# Side-chain choices in a minibinder against an MPN domain protein

The starting design was a 68-residue minibinder that laid two helices and a loop against a largely helical patch of its target, an MPN domain-containing protein from Erythrobacteraceae. All structures and outcomes described here were predicted by computation, and none was measured.

Target sequence: MTGISIPDGLLLAMRDMHTERMVAIFADTHGRMLAHELVAEGDHTGLRLSLRQIFTKALSRDARRMVLAHNHPSGSAEPSDSDIASTRRLNQFAASLGIALEDHLIIGKDAITSMRARKFIV

Starting binder: MAKRKFTEEEKEQLRRAIRLVKRRLRSLNGGKPVDPKKVREILEVIFADPESGFSVAEFIEIMEALEQ

Backbone model:
């Protein structure tokens, strides 16, 4: 199974952002990247996720695989309970549209957490 | 009760979402048309999400308007 290639500079740039942002990396069935797009931005109250924004963009790109990445301005790479719950909800719904959520990466200052490696996605 | 008047942009957003969802579900169904109930169920999830900008009632109204 081929992995999705993530641009080297993308994750680095997200590490240094001062607001919480989520980017989706959309790929075809072979893991070739089709696009990457900003799909959510946080404010002082947190990151707001819209199924409409995420999945209309995914479908517009004809995505079959997707990776999510978001940063924590605090520097922590630990997912919150909310991050985990949202990721599971997105994973379930993506499957109904034939989109595999390959991973969700939490980008901290000194580390990146893979939700799939941590077994938060099944 | 007075119904909300939808902008042409809002109608076009929903038309586009309908086309995208139908195309994807048809692809998953071997190229054959899919049950309209399934399409509506998926659209309702996407649009009734609190962050979507539409209420469930508004979603139903605009769907009815587009079906004619």
């Amino acid at each position: 199974m081929t992995g999705i290639s993530i641009p080297d500079g993308l994750l680095l740039a997200m590490r240094d952002m001062h607001t919480e942002r989520m980017v989706a990396i959309f790929a075809d069935t072979h893991g070739r990247m089709l696009a990457h797009e900003l799909v959510a931005e946080g404010d002082h109250t947190g990151l707001r996720l819209s199924l409409r924004q995420i999945f209309t963009k995914a479908l517009s790109r004809d995505a079959r695989r997707m990776v999510l990445a978001h940063n924590h301005p605090s520097g922590s790479a630990e997912p919150s309970d909310s991050d985990i719950a949202s990721t599971r909800r997105l994973n379930q719904f993506a499957a109904s549209l034939g989109i595999a959520l390959e991973d969700h990466l939490i980008i901290g200052k000194d580390a990146i957490t893979s939700m799939r490696a941590r077994k938060f996605i099944v | 009760m007075a119904k909300r008047k939808f902008t042409e942009e809002e109608k076009e957003q929903l038309r586009r979402a309908i086309r995208l969802v139908k195309r994807r579900l048809r692809s998953l169904n071997g190229g054959k048309p899919v049950d309209p109930k399934k399409v509506r169920e998926i659209l309702e999830v996407i649009f009734a999400d609190p962050e979507s900008g539409f209420s469930v009632a508004e979603f139903i109204e605009i769907m009815e308007a587009l079906e004619q």

On binder helix 1, Q13, R16 and S27 hydrogen-bonded to target R52, S60 and R64 respectively. Binder L20 rested on target L59 and S60, binder R24 reached target D62, and binder L28 covered target L97 and G98. Helix 2 gathered I42, V45 and I46 around target F93 and set F47 against target R52. In the following loop, binder D49 and E51 paired with target R89 and R48, while binder S52 met target R52.

## Round 1: L28Y

L28Y, on helix 1, sent computed binding sharply down. Leucine had covered target L97 and G98, whereas tyrosine kept only G98. The larger, flatter side chain probably fitted this shallow spot poorly. The starting design remained the running best.

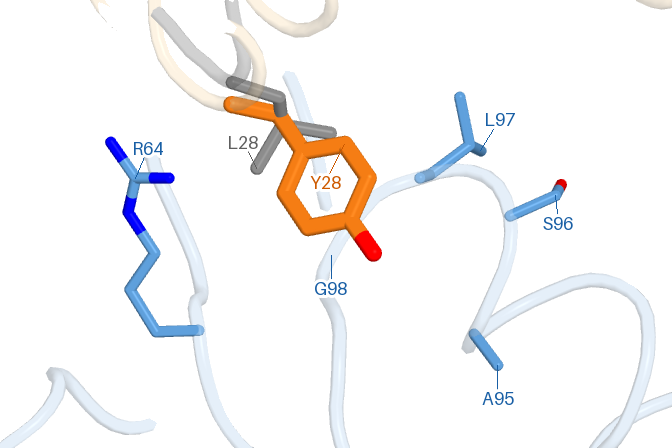
L28Y beside target L97 and G98, with the old side chain gray, the new one orange and target residues blue. Each close-up shows one of several predicted models, with close polar atoms joined by dashes; some don't hold up in repeat predictions, and the text doesn't count them.

## Round 2: R24Q

The helix 1 substitution R24Q was predicted to impair binding and was dropped. Arginine had lain against target L59, R64 and L97, formed a salt bridge with target D62, and hydrogen-bonded to the target backbone at A63 and L97. Glutamine retained only the L59 and L97 interactions, and binder S27 lost its bond to target R64. A shorter, neutral side chain apparently could do just part of arginine's job.

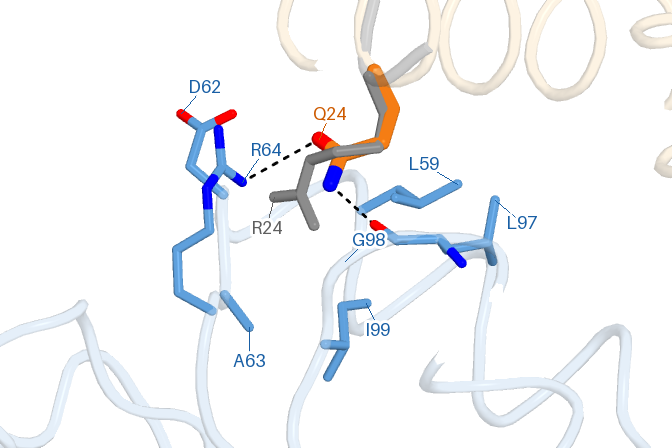
R24Q among target L59, D62, A63, R64 and L97.

## Round 3: R24S/E51R

R24S/E51R ranked far worse than the running best. The variant could not be placed reliably on the target, so its contacts were unknown. Serine lacks the reach and charge of binder R24, and E51R put a positive charge where glutamate had paired with target R48. Either could have contributed.

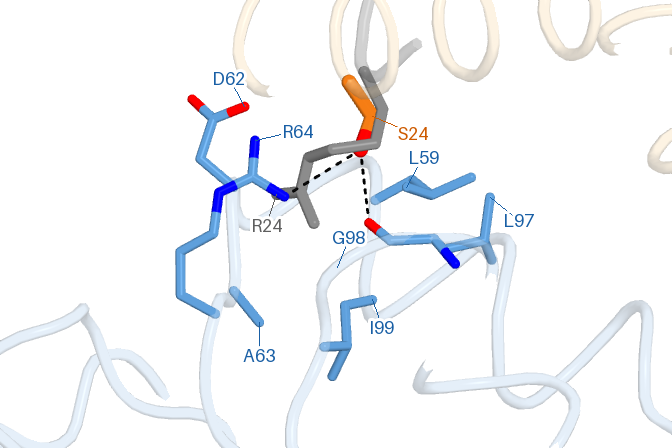
R24S with target L59, D62 and L97.

## Round 4: V21S/I42K/E51F

Combining V21S/I42K/E51F gave a large predicted loss. Binder position 21 was peripheral before and after. On helix 2, lysine gave up isoleucine's hydrophobic packing against target F93 and L97, while in the loop phenylalanine lost the salt bridge to target R48. Binder L14 and L25 picked up contacts, but S27 lost its hydrogen bond. The damage could not be assigned to any one substitution.

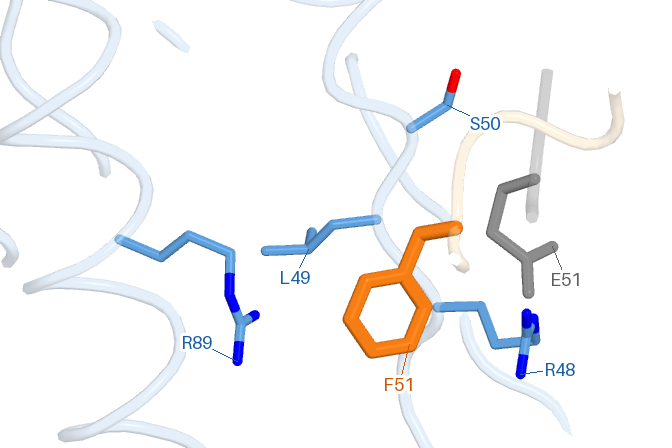
E51F near target R48, L49, S50 and R89.

## Round 5: Q13Y/A17Y

The helix 1 pair Q13Y/A17Y was inferior by the score. Binder Y17 settled against target T56, which alanine had only grazed, but Y13 lost glutamine's hydrogen bond to target R52. Binder D49 also came away from target L51. The added aromatic packing seemingly did not repay these losses.

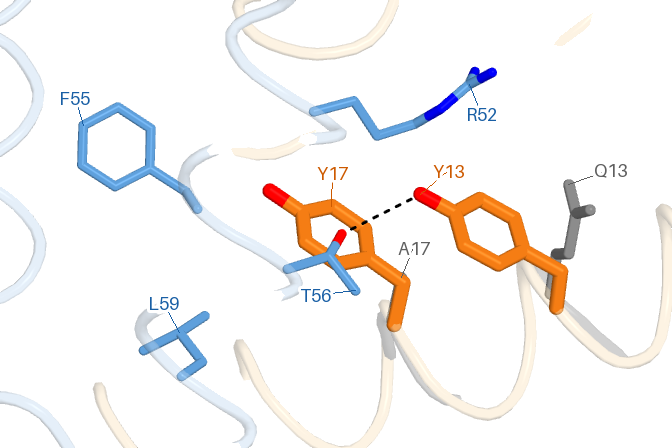
Q13Y and A17Y facing target R52, F55, T56 and L59.

## Round 6: S52N

With S52N in the binder loop, computed binding was essentially unchanged. Asparagine kept the packing and backbone hydrogen bond with target R52 and added a bond to target S50. Meanwhile, binder E51 lost its packing against target R48 and S50, which may have cancelled any benefit. The substitution was not kept.

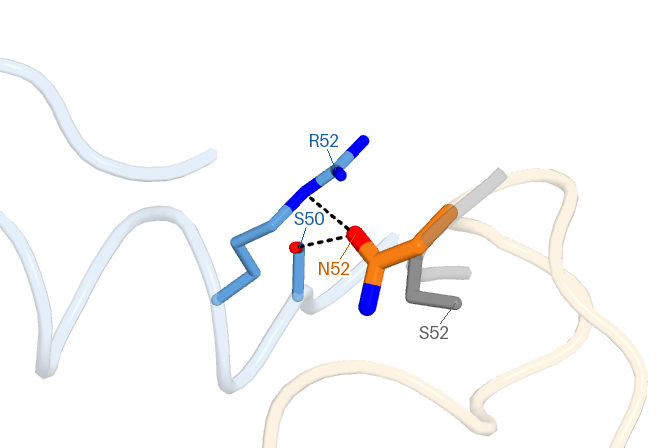
Binder S52N beside target S50 and R52.

## Round 7: S52G

S52G was predicted to improve binding, and this variant became the running best. Glycine gave up serine's packing against target R52 but preserved the backbone hydrogen bond, and neighbouring binder E51 gained a backbone hydrogen bond to target S50. Glycine permits backbone angles that other residues disfavor, so it may have let the loop sit more comfortably.

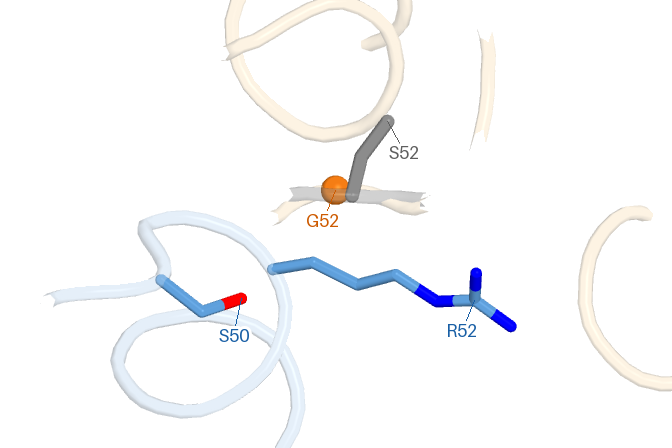
Binder S52G beside target S50 and R52.

## Round 8: I42Y/D49V

Added to the S52G design, I42Y/D49V ranked about level and was not carried forward. Tyrosine maintained contact with target F93 and L97 and hydrogen-bonded to target S96, while binder I46 gained target F55. Valine, however, lost aspartate's contact with target L51, and binder E51 shed some packing and its new backbone bond. Gains along helix 2 may have offset a looser loop.

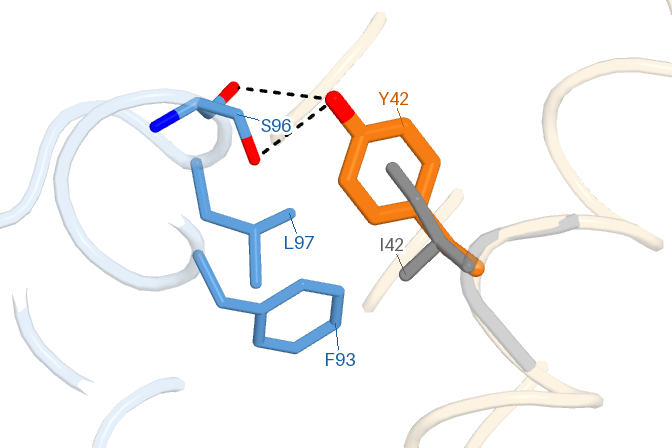
I42Y with target F93, S96 and L97.

## Round 9: D49E

Computed binding went down with the loop substitution D49E. Aspartate had simply rested against target L51 in the running best. Glutamate kept that contact and added hydrogen bonds to target S50 and the L51 backbone, so the contacts did not explain the loss.

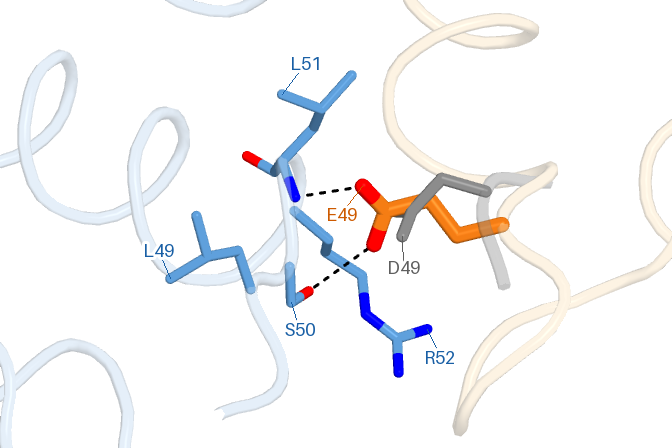
Binder D49E alongside target L49, S50, L51 and R52.

## Round 10: R24G/I42A/G52S

R24G/I42A/G52S was far inferior by the score, and no dependable bound arrangement emerged. The substitutions removed the arginine that reached target D62, trimmed the side chain covering target F93 and L97, and reversed round 7. Weakening both helices and the loop together plausibly left too little to hold the binder in place.

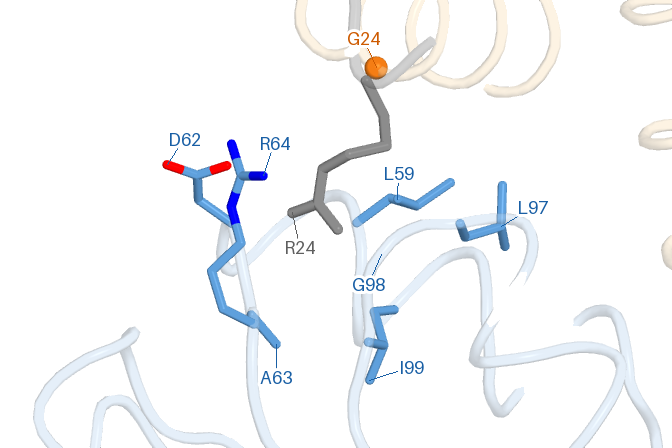
R24G, with the variant laid onto the earlier design's pose, near target L59, D62 and L97.

## Round 11: L20V/L28Y/I42V

A large predicted loss followed L20V/L28Y/I42V, and the binder's position on the target was uncertain. L28Y had already been costly alone. The valines also shortened side chains that had reached target L59 and F93, though their share of the loss could not be separated.

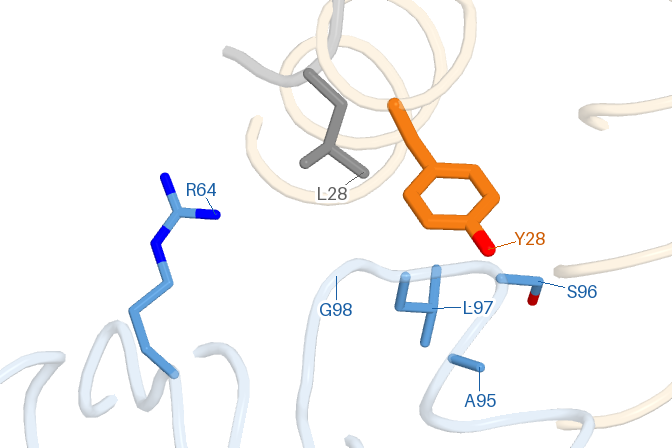
L28Y near target R64, L97 and G98.

## Round 12: E51V

E51V made no appreciable difference to computed binding, so glutamate stayed. Valine still lay along target R48, L49 and S50, although the backbone hydrogen bond to S50 disappeared. A negative charge at this loop position therefore seemed dispensable.

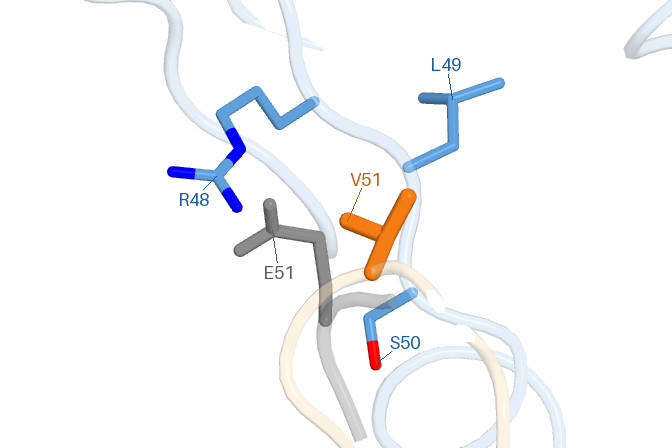
Binder E51V against target R48, L49 and S50.

## Round 13: R24D

R24D was predicted to impair binding severely, leaving no trustworthy placement of the binder. Aspartate is much shorter than arginine and would bring a negative charge toward target D62. Together with round 2, this suggested that the site favored length and positive charge, despite the nearby target R64.

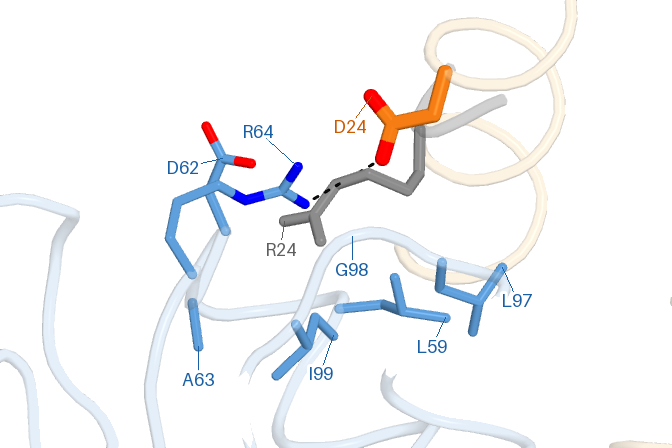
R24D with target L59, D62, A63 and R64.

## Round 14: L28T/I46V

The pair L28T/I46V ranked far worse. Threonine only skimmed target L97 and G98, where leucine had packed. On helix 2, valine still touched target R52 and F93, but a hydrogen bond between the backbones of binder residue 46 and target R52 was gone. Both side chains shrank, and either change may have loosened the fit.

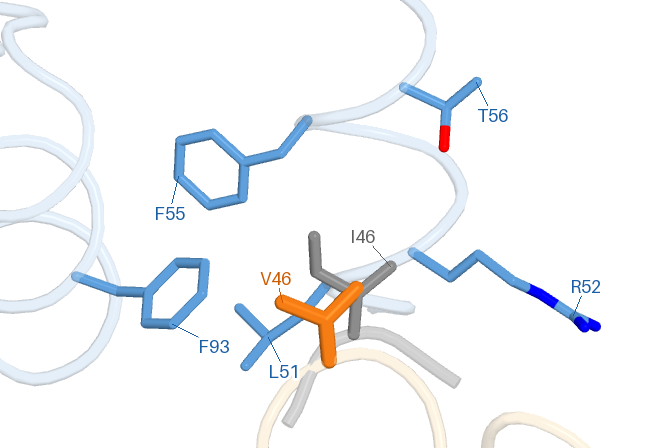
I46V among target L51, R52, F55 and F93.

## Round 15: L20A/L25F

L20A/L25F, both on helix 1, lowered computed binding. Alanine hardly reached target L59 and no longer met target S60. Phenylalanine turned a marginal contact with target L97 into firmer packing, but this probably did not compensate for losing binder L20.

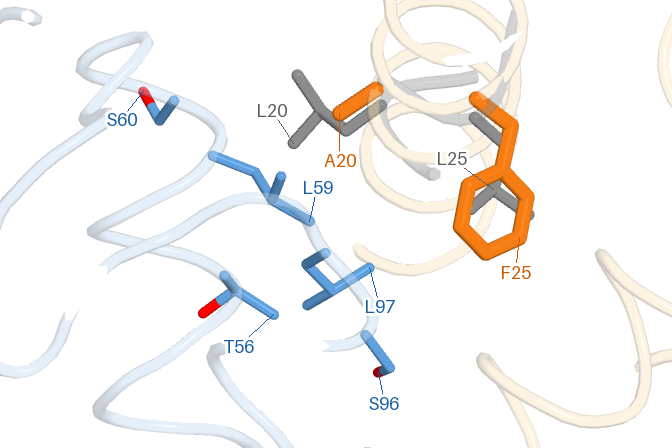
L20A and L25F with target L59, S60, S96 and L97.

## Round 16: L14I/R24Q/L28V

L14I/R24Q/L28V produced a large predicted loss. Binder position 14 had no lasting target contact in either form. Glutamine again lacked the salt bridge to target D62, valine only brushed target L97 and G98, and binder E51 lost its backbone bond. Tyrosine, threonine and valine had each failed to reproduce binder L28's packing, suggesting that leucine's shape mattered as well as its hydrophobicity.

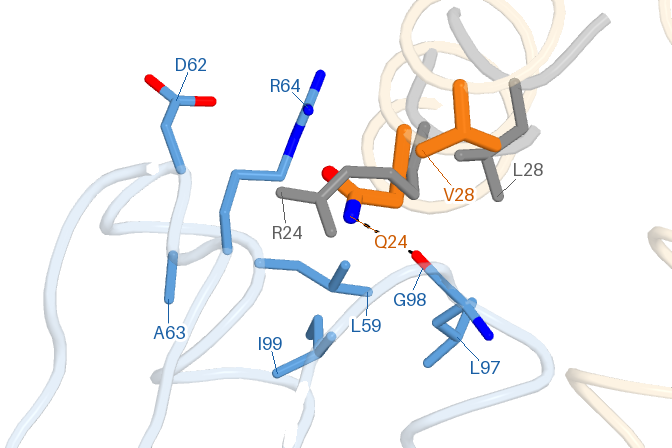
R24Q and L28V near target D62, R64, L97 and G98.

## Round 17: A17H/F47Q/F54E

Computed binding fell steeply with A17H/F47Q/F54E. Histidine packed against target R52 and hydrogen-bonded to target T56, and binder E54 formed a salt bridge with target R52. However, glutamine lost phenylalanine's packing on that arginine, and binder L20, S27 and I42 lost contacts with target S60, R64 and L97 respectively. The new polar interactions may have come at the expense of the wider fit.

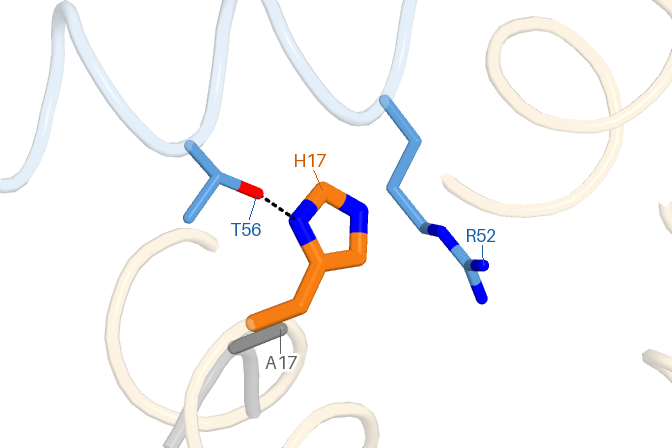
A17H beside target R52 and T56.

## Round 18: Q13E/F54Y

Q13E/F54Y ranked better, and both substitutions joined S52G in the running best. Glutamate replaced glutamine's hydrogen bond to target R52 with a salt bridge, adding a complementary charge with little change in shape. Binder position 54 remained at the fringe of that arginine, and binder F47 gained contact with target T56. The salt bridge was a plausible cause, but neither substitution was tested alone.

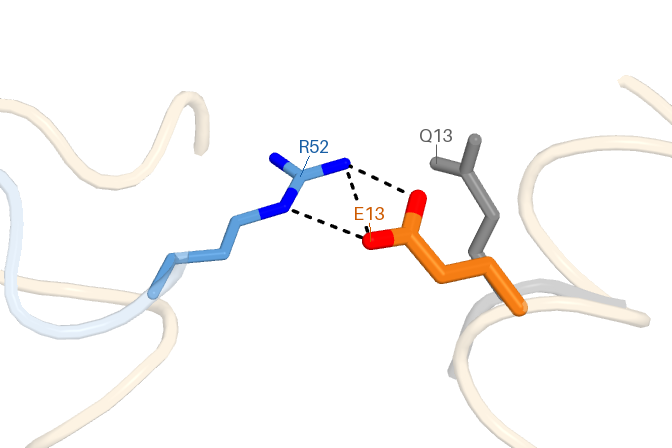
Q13E facing target R52.

## Round 19: I46M/F47W/D49G

I46M/F47W/D49G brought a predicted gain and was kept. Methionine met target R52, F55 and F93, as isoleucine had. Tryptophan stayed on target R52 without phenylalanine's contact to target T56, and glycine let go of target L51. The contacts alone did not account for the gain. Flexible methionine, a broader ring against arginine or a freer loop could each have helped.

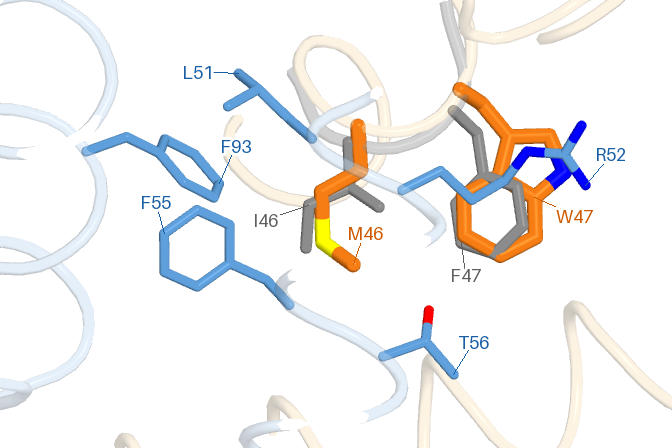
I46M and F47W with target R52, F55, T56 and F93.

## The resulting design

The best design overall came from round 19 and carried Q13E/I46M/F47W/D49G/S52G/F54Y. It ranked far better than the start, and its interface was predicted with confidence.

Final binder: MAKRKFTEEEKEELRRAIRLVKRRLRSLNGGKPVDPKKVREILEVMWAGPEGGYSVAEFIEIMEALEQ

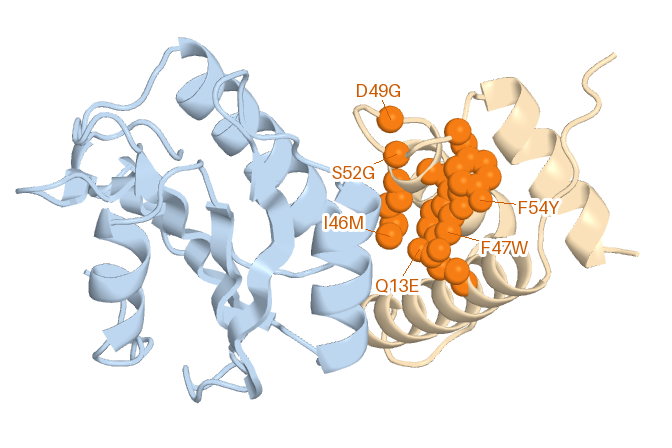
The whole final complex, with the target pale blue, the binder pale orange and side chains that differ from the start as orange spheres.

## What this target wants from a binder

On helix 1, the predictions favored arginine at binder position 24, long enough to lie across target L59 and L97 while pairing with target D62. They also favored leucine at 28 and, on less direct evidence, at 20. Binder R16 and S27 supplied hydrogen bonds but were never varied.

On helix 2, the favored designs kept hydrophobic side chains at 42, 45 and 46 around target F93. The best surrounded target R52 with glutamate at 13, methionine at 46 and tryptophan at 47, although these arrived only in combinations. In the loop, glycine was favored at binder position 52 on its own and at 49 as part of a group, while 51 accepted either glutamate or valine.

The predictions argued against shortening R24 or reversing its charge, replacing L28 with a bulkier or smaller residue, and lengthening D49 to glutamate. Combinations that put lysine or a small residue at 42, or glutamine at 47, also fared poorly. Extra hydrogen bonds did not by themselves ensure better computed binding, particularly when existing packing was lost.